Substitutions in an antibody Fv against a Leptospira anti-sigma factor antagonist

The binder, an antibody Fv, covers a largely helical surface of the Leptospira anti-sigma factor antagonist, where leucine and isoleucine side chains lie among serines, histidines, basic residues and a loop glycine.

Target: MLIQSHRQENHLLLSIQRDVLMENSREFYQEFEKAIESSNFGKLTMDFHSVKFLDSSGIGAVIKASSALHNRGVEIFVTNLNKNLNSVFRLSGLNHILSILTLDEYLSKFPEFQNTLEA

Starting design: VH: QVQLVQSGAEVKKPGSSVKVSCKASGGNFSDHLSHWVRQAPGQGLEYLGYIMPIFSYANYNEKFKGRVTITADKSTSTAYMELSSLRSEDTAVYYCARAGENVDEGSLQYWGQGTMVTVSS VL: DVVMTQSPLSLPVTLGQPASISCRSSQSLEDSDGYAFLYWFQQRPGQSPRRLIYKGSNRDSGVPDRFSGSGSGTDFTLKISRVEAEDVGVYYCMQGLQEPLTFGQGTKLEIK

A model of the two together, with the target as the first chain:
């Protein structure tokens, strides 16, 4: 599985379990669609703690996922980006669409996910 | 390879508007920023702004104070730049530019051929 | 806005000799990860700009290895190890860290 889902009330957290590359980007998006298929949530977090690298297909899949959520009016958060991924997100312009937070910033805002993200 | 082909040269009167198109071929148009840059005759490069087509999100150089509008049509892989309330100092070559397919390699890798816009009375 | 200052603005060079262009920014172009948002462009007479260098020092595909970029923080340099006739044109640095993107004034390279 590429995505593990965790839900707290109106907030869905998707923990991405490995790098997203050309070889698995279609599977990633299929799991993403299935994970958000459940109804109403107003906030979604993508957790990149297990992701070290995204190639062009991987960032494209993340962009596509972000677009689907943006079109639904979902507030999108991202946490646990490593240094390279922070640069990639800035270069793609995703930093204007997503709320990118360090883990500490994120848990200050959403302490309800502390056990999930620090396990 | 990404190729960018722009619309043809235009001659405009002060106070009018111009809309320049930039058609991309090759690569993934929707996922990449499309930038606009201009160059007055004999002058340097000046940045206008960009669009993220997949989000319909545009960002502008505030210097143009709402005179510039950047849009995109994903179905035709075409970006547009419209500059209104034209003045003689807007006479320039207008370029579109784009990142390559590998986002880690930064911005403005591919450039259109340029569109000369001449503003004269 | 981040101010980009190039020197020299005019650079006459003898064929086969080295050339060096300096670019200074009003603030650091490195993010916290050390990624340098500094680019170099070449514009030959009558042509669109062509990107030569990204990330301060990485050559684009098809750019001759006589071109090299170096520097960090606020100070960056483009070097041409041996100038050829085809290198005539204007060279621009650009920062991509903060919006709006900003260019240096340009350095006109000529063969003397």
């Amino acid at each position: 599985m590429l995505i593990q889902s965790h839900r707290q009330e109106n907030h869905l957290l998707l923990s991405i379990q490995r790098d997203v590359l050309m070889e698995n980007s279609r599977e990633f998006y299929q799991e993403f669609e299935k994970a958000i298929e459940s109804s109403n949530f107003g906030k979604l977090t993508m957790d990149f703690h297990s992701v070290k690298f995204l190639d062009s297909s991987g960032i494209g899949a993340v962009i596509k996922a972000s677009s689907a959520l943006h079109n639904r009016g979902v507030e999108i958060f991202v946490t646990n980006l490593n240094k390279n991924l922070n640069s990639v997100f800035r270069l793609s312009g995703l930093n204007h669409i997503l709320s990118i937070l360090t883990l500490d910033e994120y848990l200050s805002k959403f302490p309800e996910f502390q056990n999930t993200l620090e396990a | 390879q990404v190729q960018l082909v722009q619309s043809g040269a235009e001659v405009k009167k002060p106070g009018s508007s111009v809309k320049v198109s930039c058609k991309a071929s090759g690569g993934n148009f929707s996922d990449h920023l499309s930038h606009w840059v201009r160059q007055a005759p004999g002058q340097g490069l000046e940045y206008l702004g960009y669009i993220m087509p997949i989000f319909s999100y545009a960002n502008y150089n505030e210097k143009f104070k709402g005179r510039v509008t950047i849009t995109a049509d994903k179905s035709t892989s075409t970006a547009y730049m419209e500059l209104s309330s034209l003045r003689s100092e807007d006479t320039a070559v207008y370029y579109c530019a784009r990142a390559g397919e590998n986002v880690d390699e930064g911005s403005l890798q591919y450039w259109g051929q340029g569109t000369m816009v001449t503003v004269s009375s | 806005d981040v101010v980009m200052t190039q020197s020299p603005l005019s650079l006459p060079v003898t064929l086969g000799q080295p050339a060096s262009i300096s670019c200074r920014s009003s603030q650091s172009l490195e993010d916290s990860d050390g990624y340098a948002f500094l680019y170099w462009f070449q514009q030959r007479p009558g042509q669109s700009p062509r990107r030569l260098i990204y990330k301060g020092s990485n050559r684009d595909s098809g750019v001759p290895d006589r071109f090299s970029g170096s520097g960090s923080g606020t100070d960056f340099t483009l070097k041409i190890s041996r100038v050829e006739a085809e290198d005539v044109g204007v060279y621009y640095c650009m920062q991509g860290l903060q919006e709006p993107l900003t260019f240096g004034q340009g350095t006109k390279l000529e063969i003397k």

All structures and binding effects here are computed by a model rather than measured. Numbering is sequential along each chain. Binder residues are marked heavy or light, and unmarked residues belong to the target.

Initially, heavy M52, I54 and F55 in CDR-H2 cover a patch that includes I63, L94 and I97. Heavy Y50, heavy Y57 and light E99 hydrogen-bond to H96, while CDR-L1 lies along the helix from K83 to L91. Each candidate is made from, and compared with, the best design so far, called the parent sequence.

(1) Heavy M52F is predicted to be beneficial and is carried forward. The methionine contacts G93 and I97, whereas the phenylalanine contacts G93 and I63. Heavy V103 also exchanges L91 and S92 for I59. A rigid ring may fit better over the glycine, which has no side chain to obstruct it.

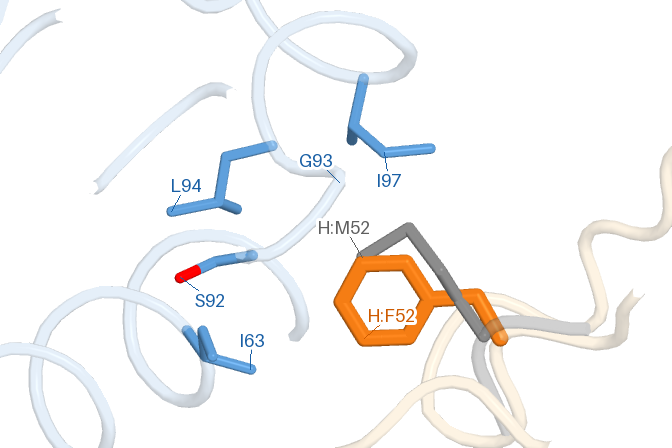
Heavy M52F, with the old side chain in gray, the new one in orange, and target I63, S92, G93, L94 and I97 in blue. Throughout, dashed lines are the polar contacts of just the one model drawn; some don't hold up in repeat predictions, and the text doesn't count them.

(2) With heavy Y57L, predicted binding is reduced. The tyrosine rests against H96 and I97, but leucine only grazes them. The pose shifts, and the backbone hydrogen bond between light L97 and R90 is lost. The reach and flat face of the ring probably help seat the binder.

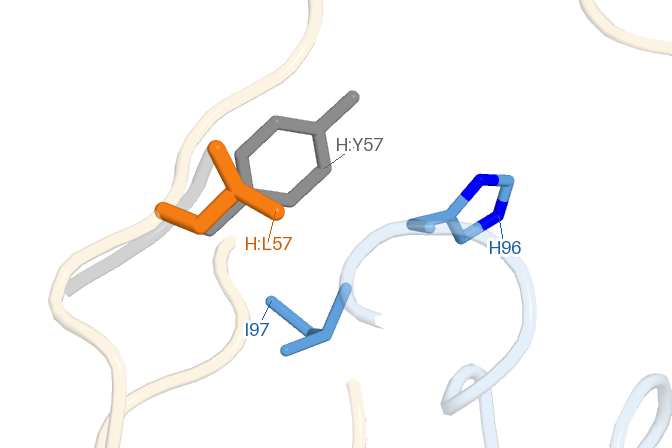
Heavy Y57L beside target H96 and I97.

(3) Light D33Q+E99H is predicted to be strongly deleterious. In the parent sequence, light D33 contacts K83 and light E99 hydrogen-bonds to H96. The candidate cannot be placed reliably on the target. Removing two negative charges near lysine and histidine may be responsible, but the separate effects are unknown.

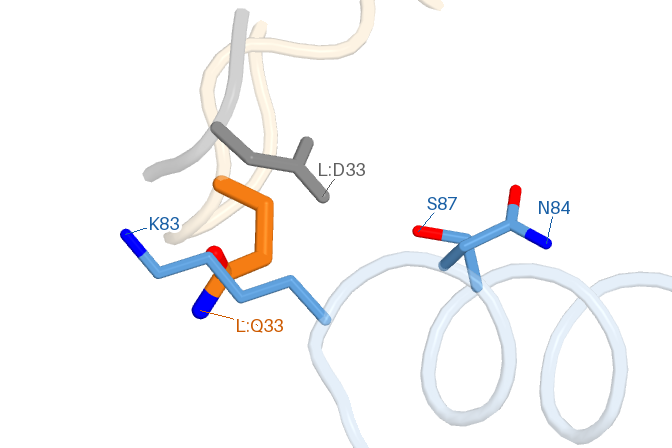
Light D33Q laid onto the parent pose, with target K83, N84 and S87.

(4) Heavy L33G is far inferior by the score. This CDR-H1 leucine only brushes S92, and the glycine candidate has no dependable pose, so direct contacts do not explain a loss this large. The leucine may support the neighboring loops, which glycine could leave more flexible.

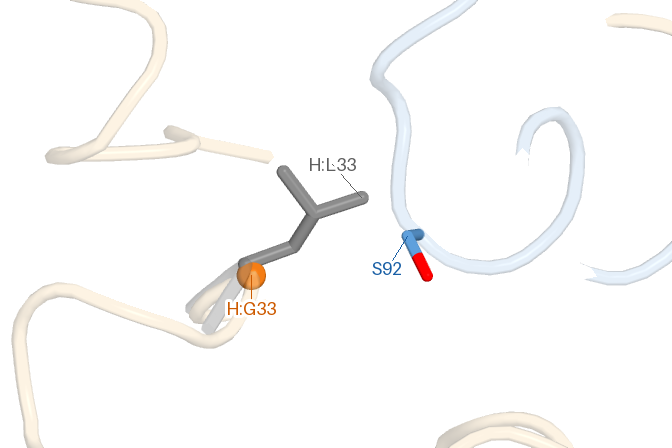
Heavy L33G laid onto the parent pose, near target S92.

(5) Heavy Y50Q+F52T sharply reduces predicted binding. It replaces the tyrosine that hydrogen-bonds to H96 and the phenylalanine that covers I63 and G93, and the resulting complex is uncertain. Two smaller polar side chains probably cover this patch poorly, although neither substitution is tested alone.

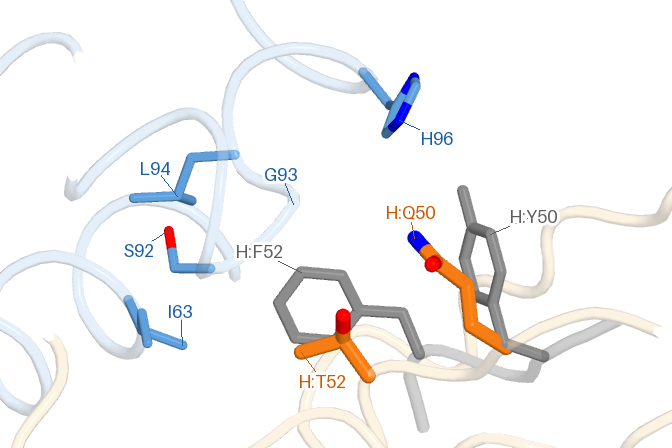
Heavy Y50Q+F52T with target I63, S92, G93, L94 and H96.

(6) Heavy L33S is predicted to be highly deleterious. The leucine's marginal contact with S92 again offers little explanation, and no reliable pose emerges. Serine is less flexible than glycine yet also fares badly, which points to lost hydrophobic bulk as a shared cause.

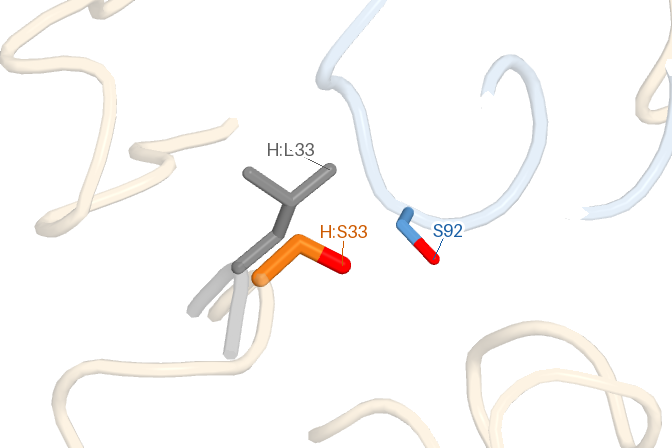
Heavy L33S superposed on the parent pose, beside target S92.

(7) For heavy F55Y, predicted binding is greatly reduced. The phenylalanine nestles among S66, S67, H70, L94 and I97, while the tyrosine candidate has no trustworthy placement. The only addition is a hydroxyl, which may lack room or a hydrogen-bond partner at this site.

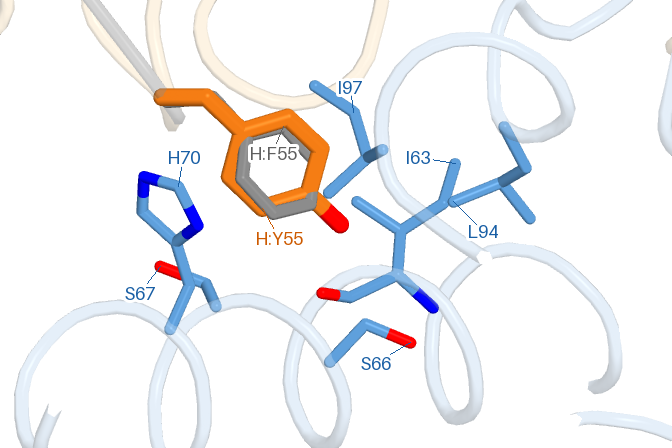
Heavy F55Y laid onto the parent pose, among target I63, S66, S67, H70, L94 and I97.

(8) Heavy Y50N+F55Y is much inferior by the score. It alters both a hydrogen-bond partner of H96 and the ring beside L94 and I97, leaving the binding mode unresolved. Heavy F55Y is strongly unfavorable alone, so this candidate says little about the asparagine.

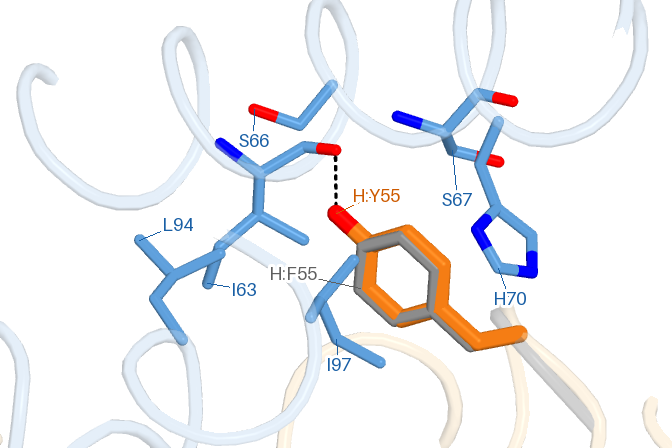
Heavy F55Y with target I63, S66, S67, H70, L94 and I97.

(9) Heavy F55N is predicted to be strongly deleterious. No credible pose shows what replaces the ring's contacts with H70, L94, I97 and the nearby serines. Both a smaller and a larger replacement of greater polarity fare badly, suggesting a close-fitting site that prefers a nonpolar ring.

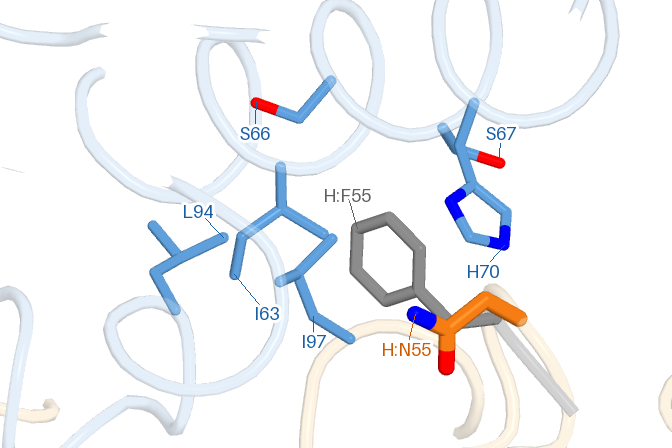
Heavy F55N superposed on the parent pose, with target I63, S66, S67, H70, L94 and I97.

(10) With heavy S107P, predicted binding is greatly improved, and the candidate becomes the parent sequence. The serine has no consistent target contact, and the proline merely skims L91. Elsewhere, heavy L33 now packs against S92 and G93, heavy F52 gains L94, and heavy V103 leaves I59. Proline restricts the backbone, so it may hold CDR-H3 in a shape that lets the neighboring loops sit closer to the target.

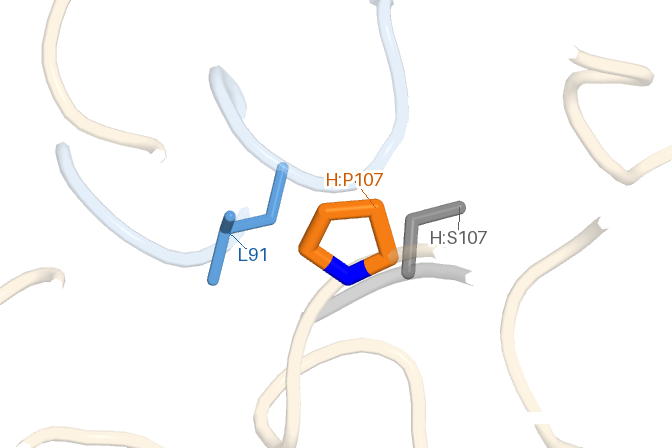
Heavy S107P near target L91.

(11) Light D31W+L97V is inferior by the score. In the parent sequence, light D31 no longer has a stable contact, and light L97 forms a backbone hydrogen bond to R90. The candidate adopts another pose, with light W31 against N10, N40, F41 and G42 and light V97 making a backbone hydrogen bond to R72. These contacts lie outside the original site, and neither substitution can be singled out as the cause.

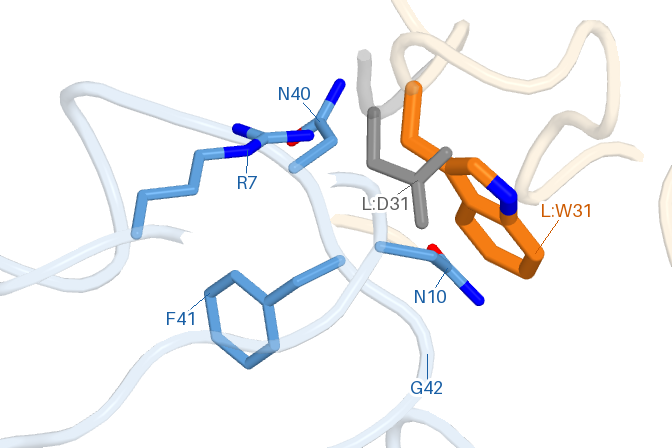
Light D31W with target R7, N10, N40, F41 and G42, the parent binder laid onto the candidate's pose.

(12) Heavy Y50R + light D31Y is predicted to be neutral and is not retained. Like the tyrosine it replaces, heavy R50 hydrogen-bonds to H96, and it also packs there. Light Y31 adds contacts with N86, S87 and R90, and light D33 gains a hydrogen bond to S87. However, heavy Y57 and light E99 lose their hydrogen bonds to H96, so gains and losses plausibly cancel.

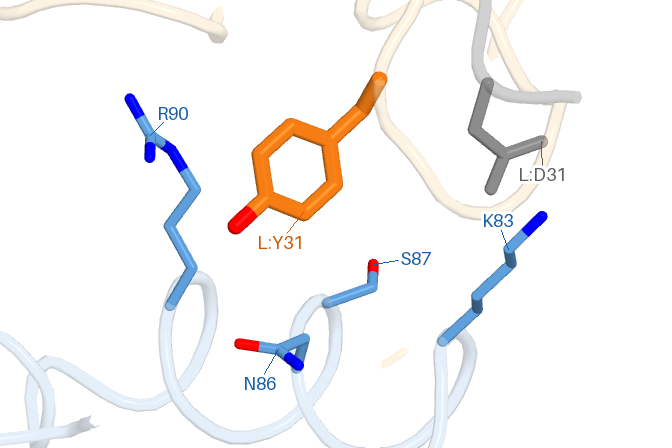
Light D31Y alongside target K83, N86, S87 and R90.

(13) Heavy L33A markedly reduces predicted binding. The leucine now lies against S92 and G93, and the alanine candidate yields no dependable complex. Together with glycine and serine, this result suggests that the position needs side-chain volume and that being nonpolar is not enough.

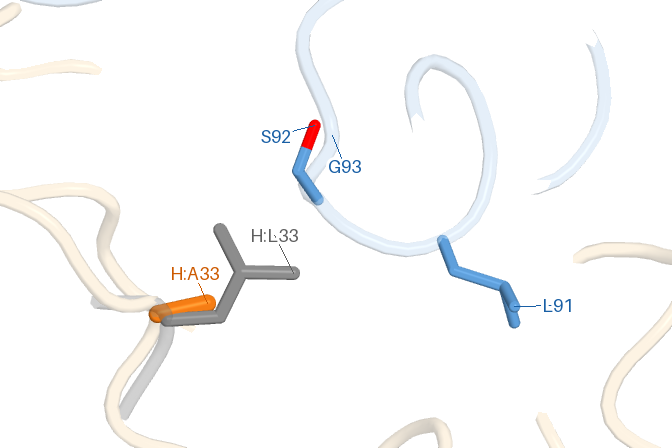
Heavy L33A with target L91, S92 and G93.

(14) Heavy F52S+V103L is far inferior by the score. In the parent sequence, heavy F52 spans I63, S92, G93, L94 and I97, while heavy V103 contacts L91 and S92. The candidate's pose is uncertain. Loss of the central ring is a likely cause, but crowding by the larger leucine cannot be excluded.

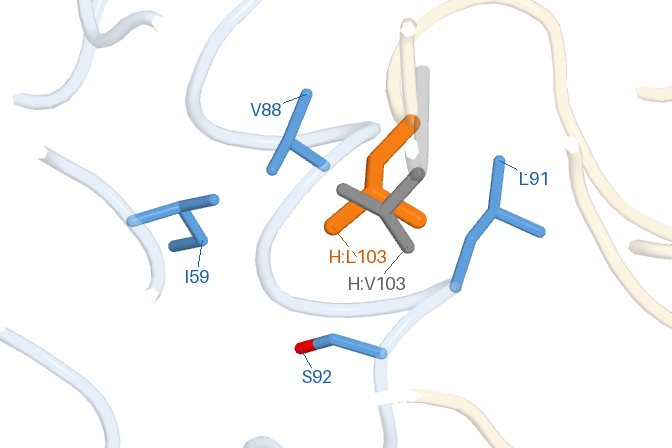
Heavy V103L among target I59, V88, L91 and S92.

(15) Heavy E101H leaves predicted binding essentially unchanged, and the parent sequence is kept. The glutamate scarcely reaches S56, whereas the histidine forms a backbone hydrogen bond to it. Glutamate makes such a bond in the starting design, so this contact appears to depend little on the side chain.

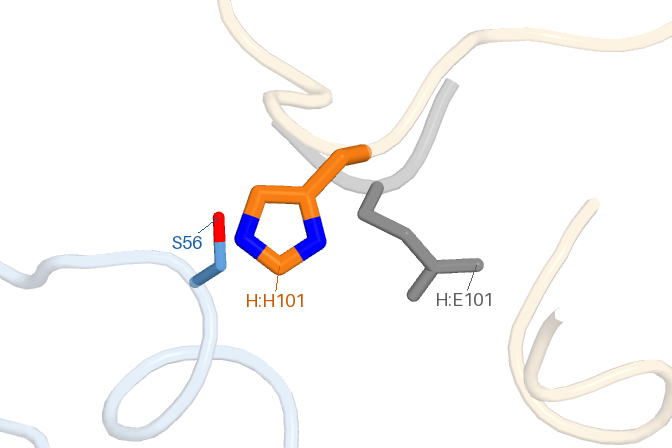
Heavy E101H next to target S56.

(16) Light D31P is predicted to be deleterious. The aspartate has no persistent contact, while the proline meets N40 in a different pose. Proline may reshape CDR-L1, although the pose also changes in the candidate with tryptophan here, so the cause is unclear.

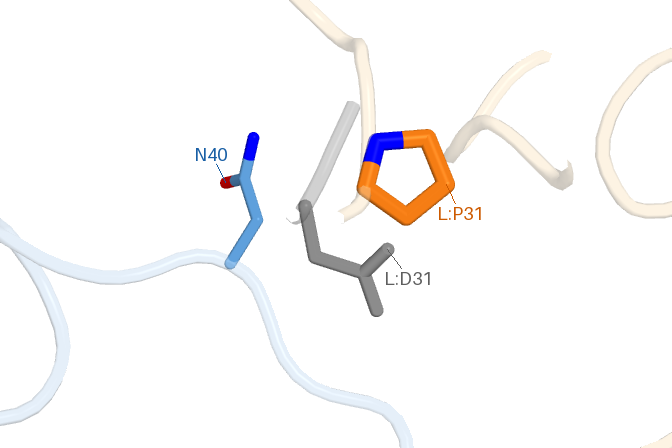
Light D31P near target N40, the parent binder laid onto the candidate's pose.

(17) Heavy D31N+D104S is superior by the score and is carried forward. Heavy N31 keeps the aspartate's contact with I63. Heavy D104 presses against V88, whereas the serine only brushes V88 and L91, and heavy F52 loses its contact with I63. The contacts alone do not explain the gain. Removing charge beside nonpolar residues may lower the cost of shedding water, but neither substitution can be credited separately.

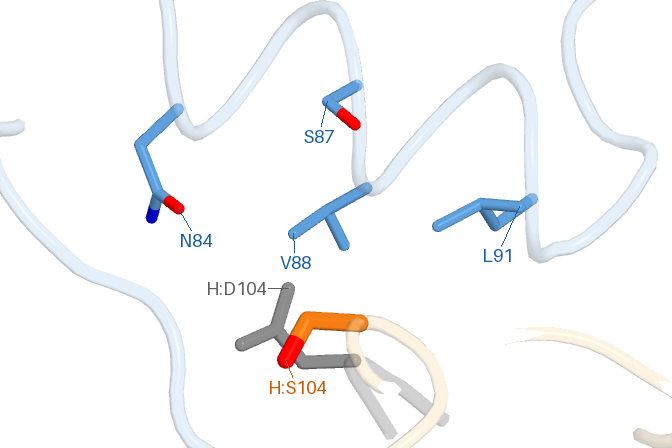
Heavy D104S with target N84, S87, V88 and L91.

The best design overall is candidate 17, which carries heavy D31N+M52F+D104S+S107P and an unchanged light chain. Its predicted binding is greatly improved over the starting design, and its interface is modelled with confidence.

Final design: VH: QVQLVQSGAEVKKPGSSVKVSCKASGGNFSNHLSHWVRQAPGQGLEYLGYIFPIFSYANYNEKFKGRVTITADKSTSTAYMELSSLRSEDTAVYYCARAGENVSEGPLQYWGQGTMVTVSS VL: DVVMTQSPLSLPVTLGQPASISCRSSQSLEDSDGYAFLYWFQQRPGQSPRRLIYKGSNRDSGVPDRFSGSGSGTDFTLKISRVEAEDVGVYYCMQGLQEPLTFGQGTKLEIK

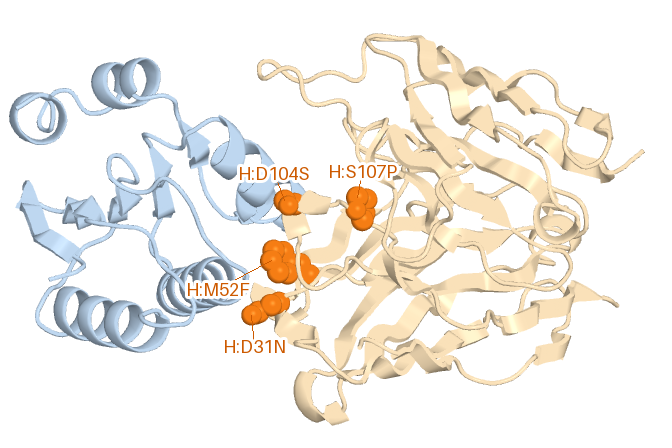
The final complex, with the target in pale blue, the binder in pale orange and side chains that differ from the start as orange spheres.

For this target, the predictions favor nonpolar cover over the surface around G93, L94 and I97: phenylalanine at heavy 52 and 55, with the bulk of leucine at heavy 33. Heavy I54 extends this cover to I63, and heavy V103 and light F37 extend it to L91. Around it, the favored design keeps heavy Y50, heavy Y57 and light E99 as hydrogen-bond partners of H96, light D33 beside K83, and the backbone hydrogen bond between light L97 and R90. Proline is preferred at heavy 107, apparently for loop shape, and uncharged residues are preferred at heavy 31 and 104 when introduced together.

The predictions disfavor small residues at heavy 33, added polarity at heavy 55, leucine at heavy 57 and proline at light 31. They also disfavor the paired substitutions that remove the heavy F52 ring, replace both light D33 and light E99, or combine light W31 with light V97.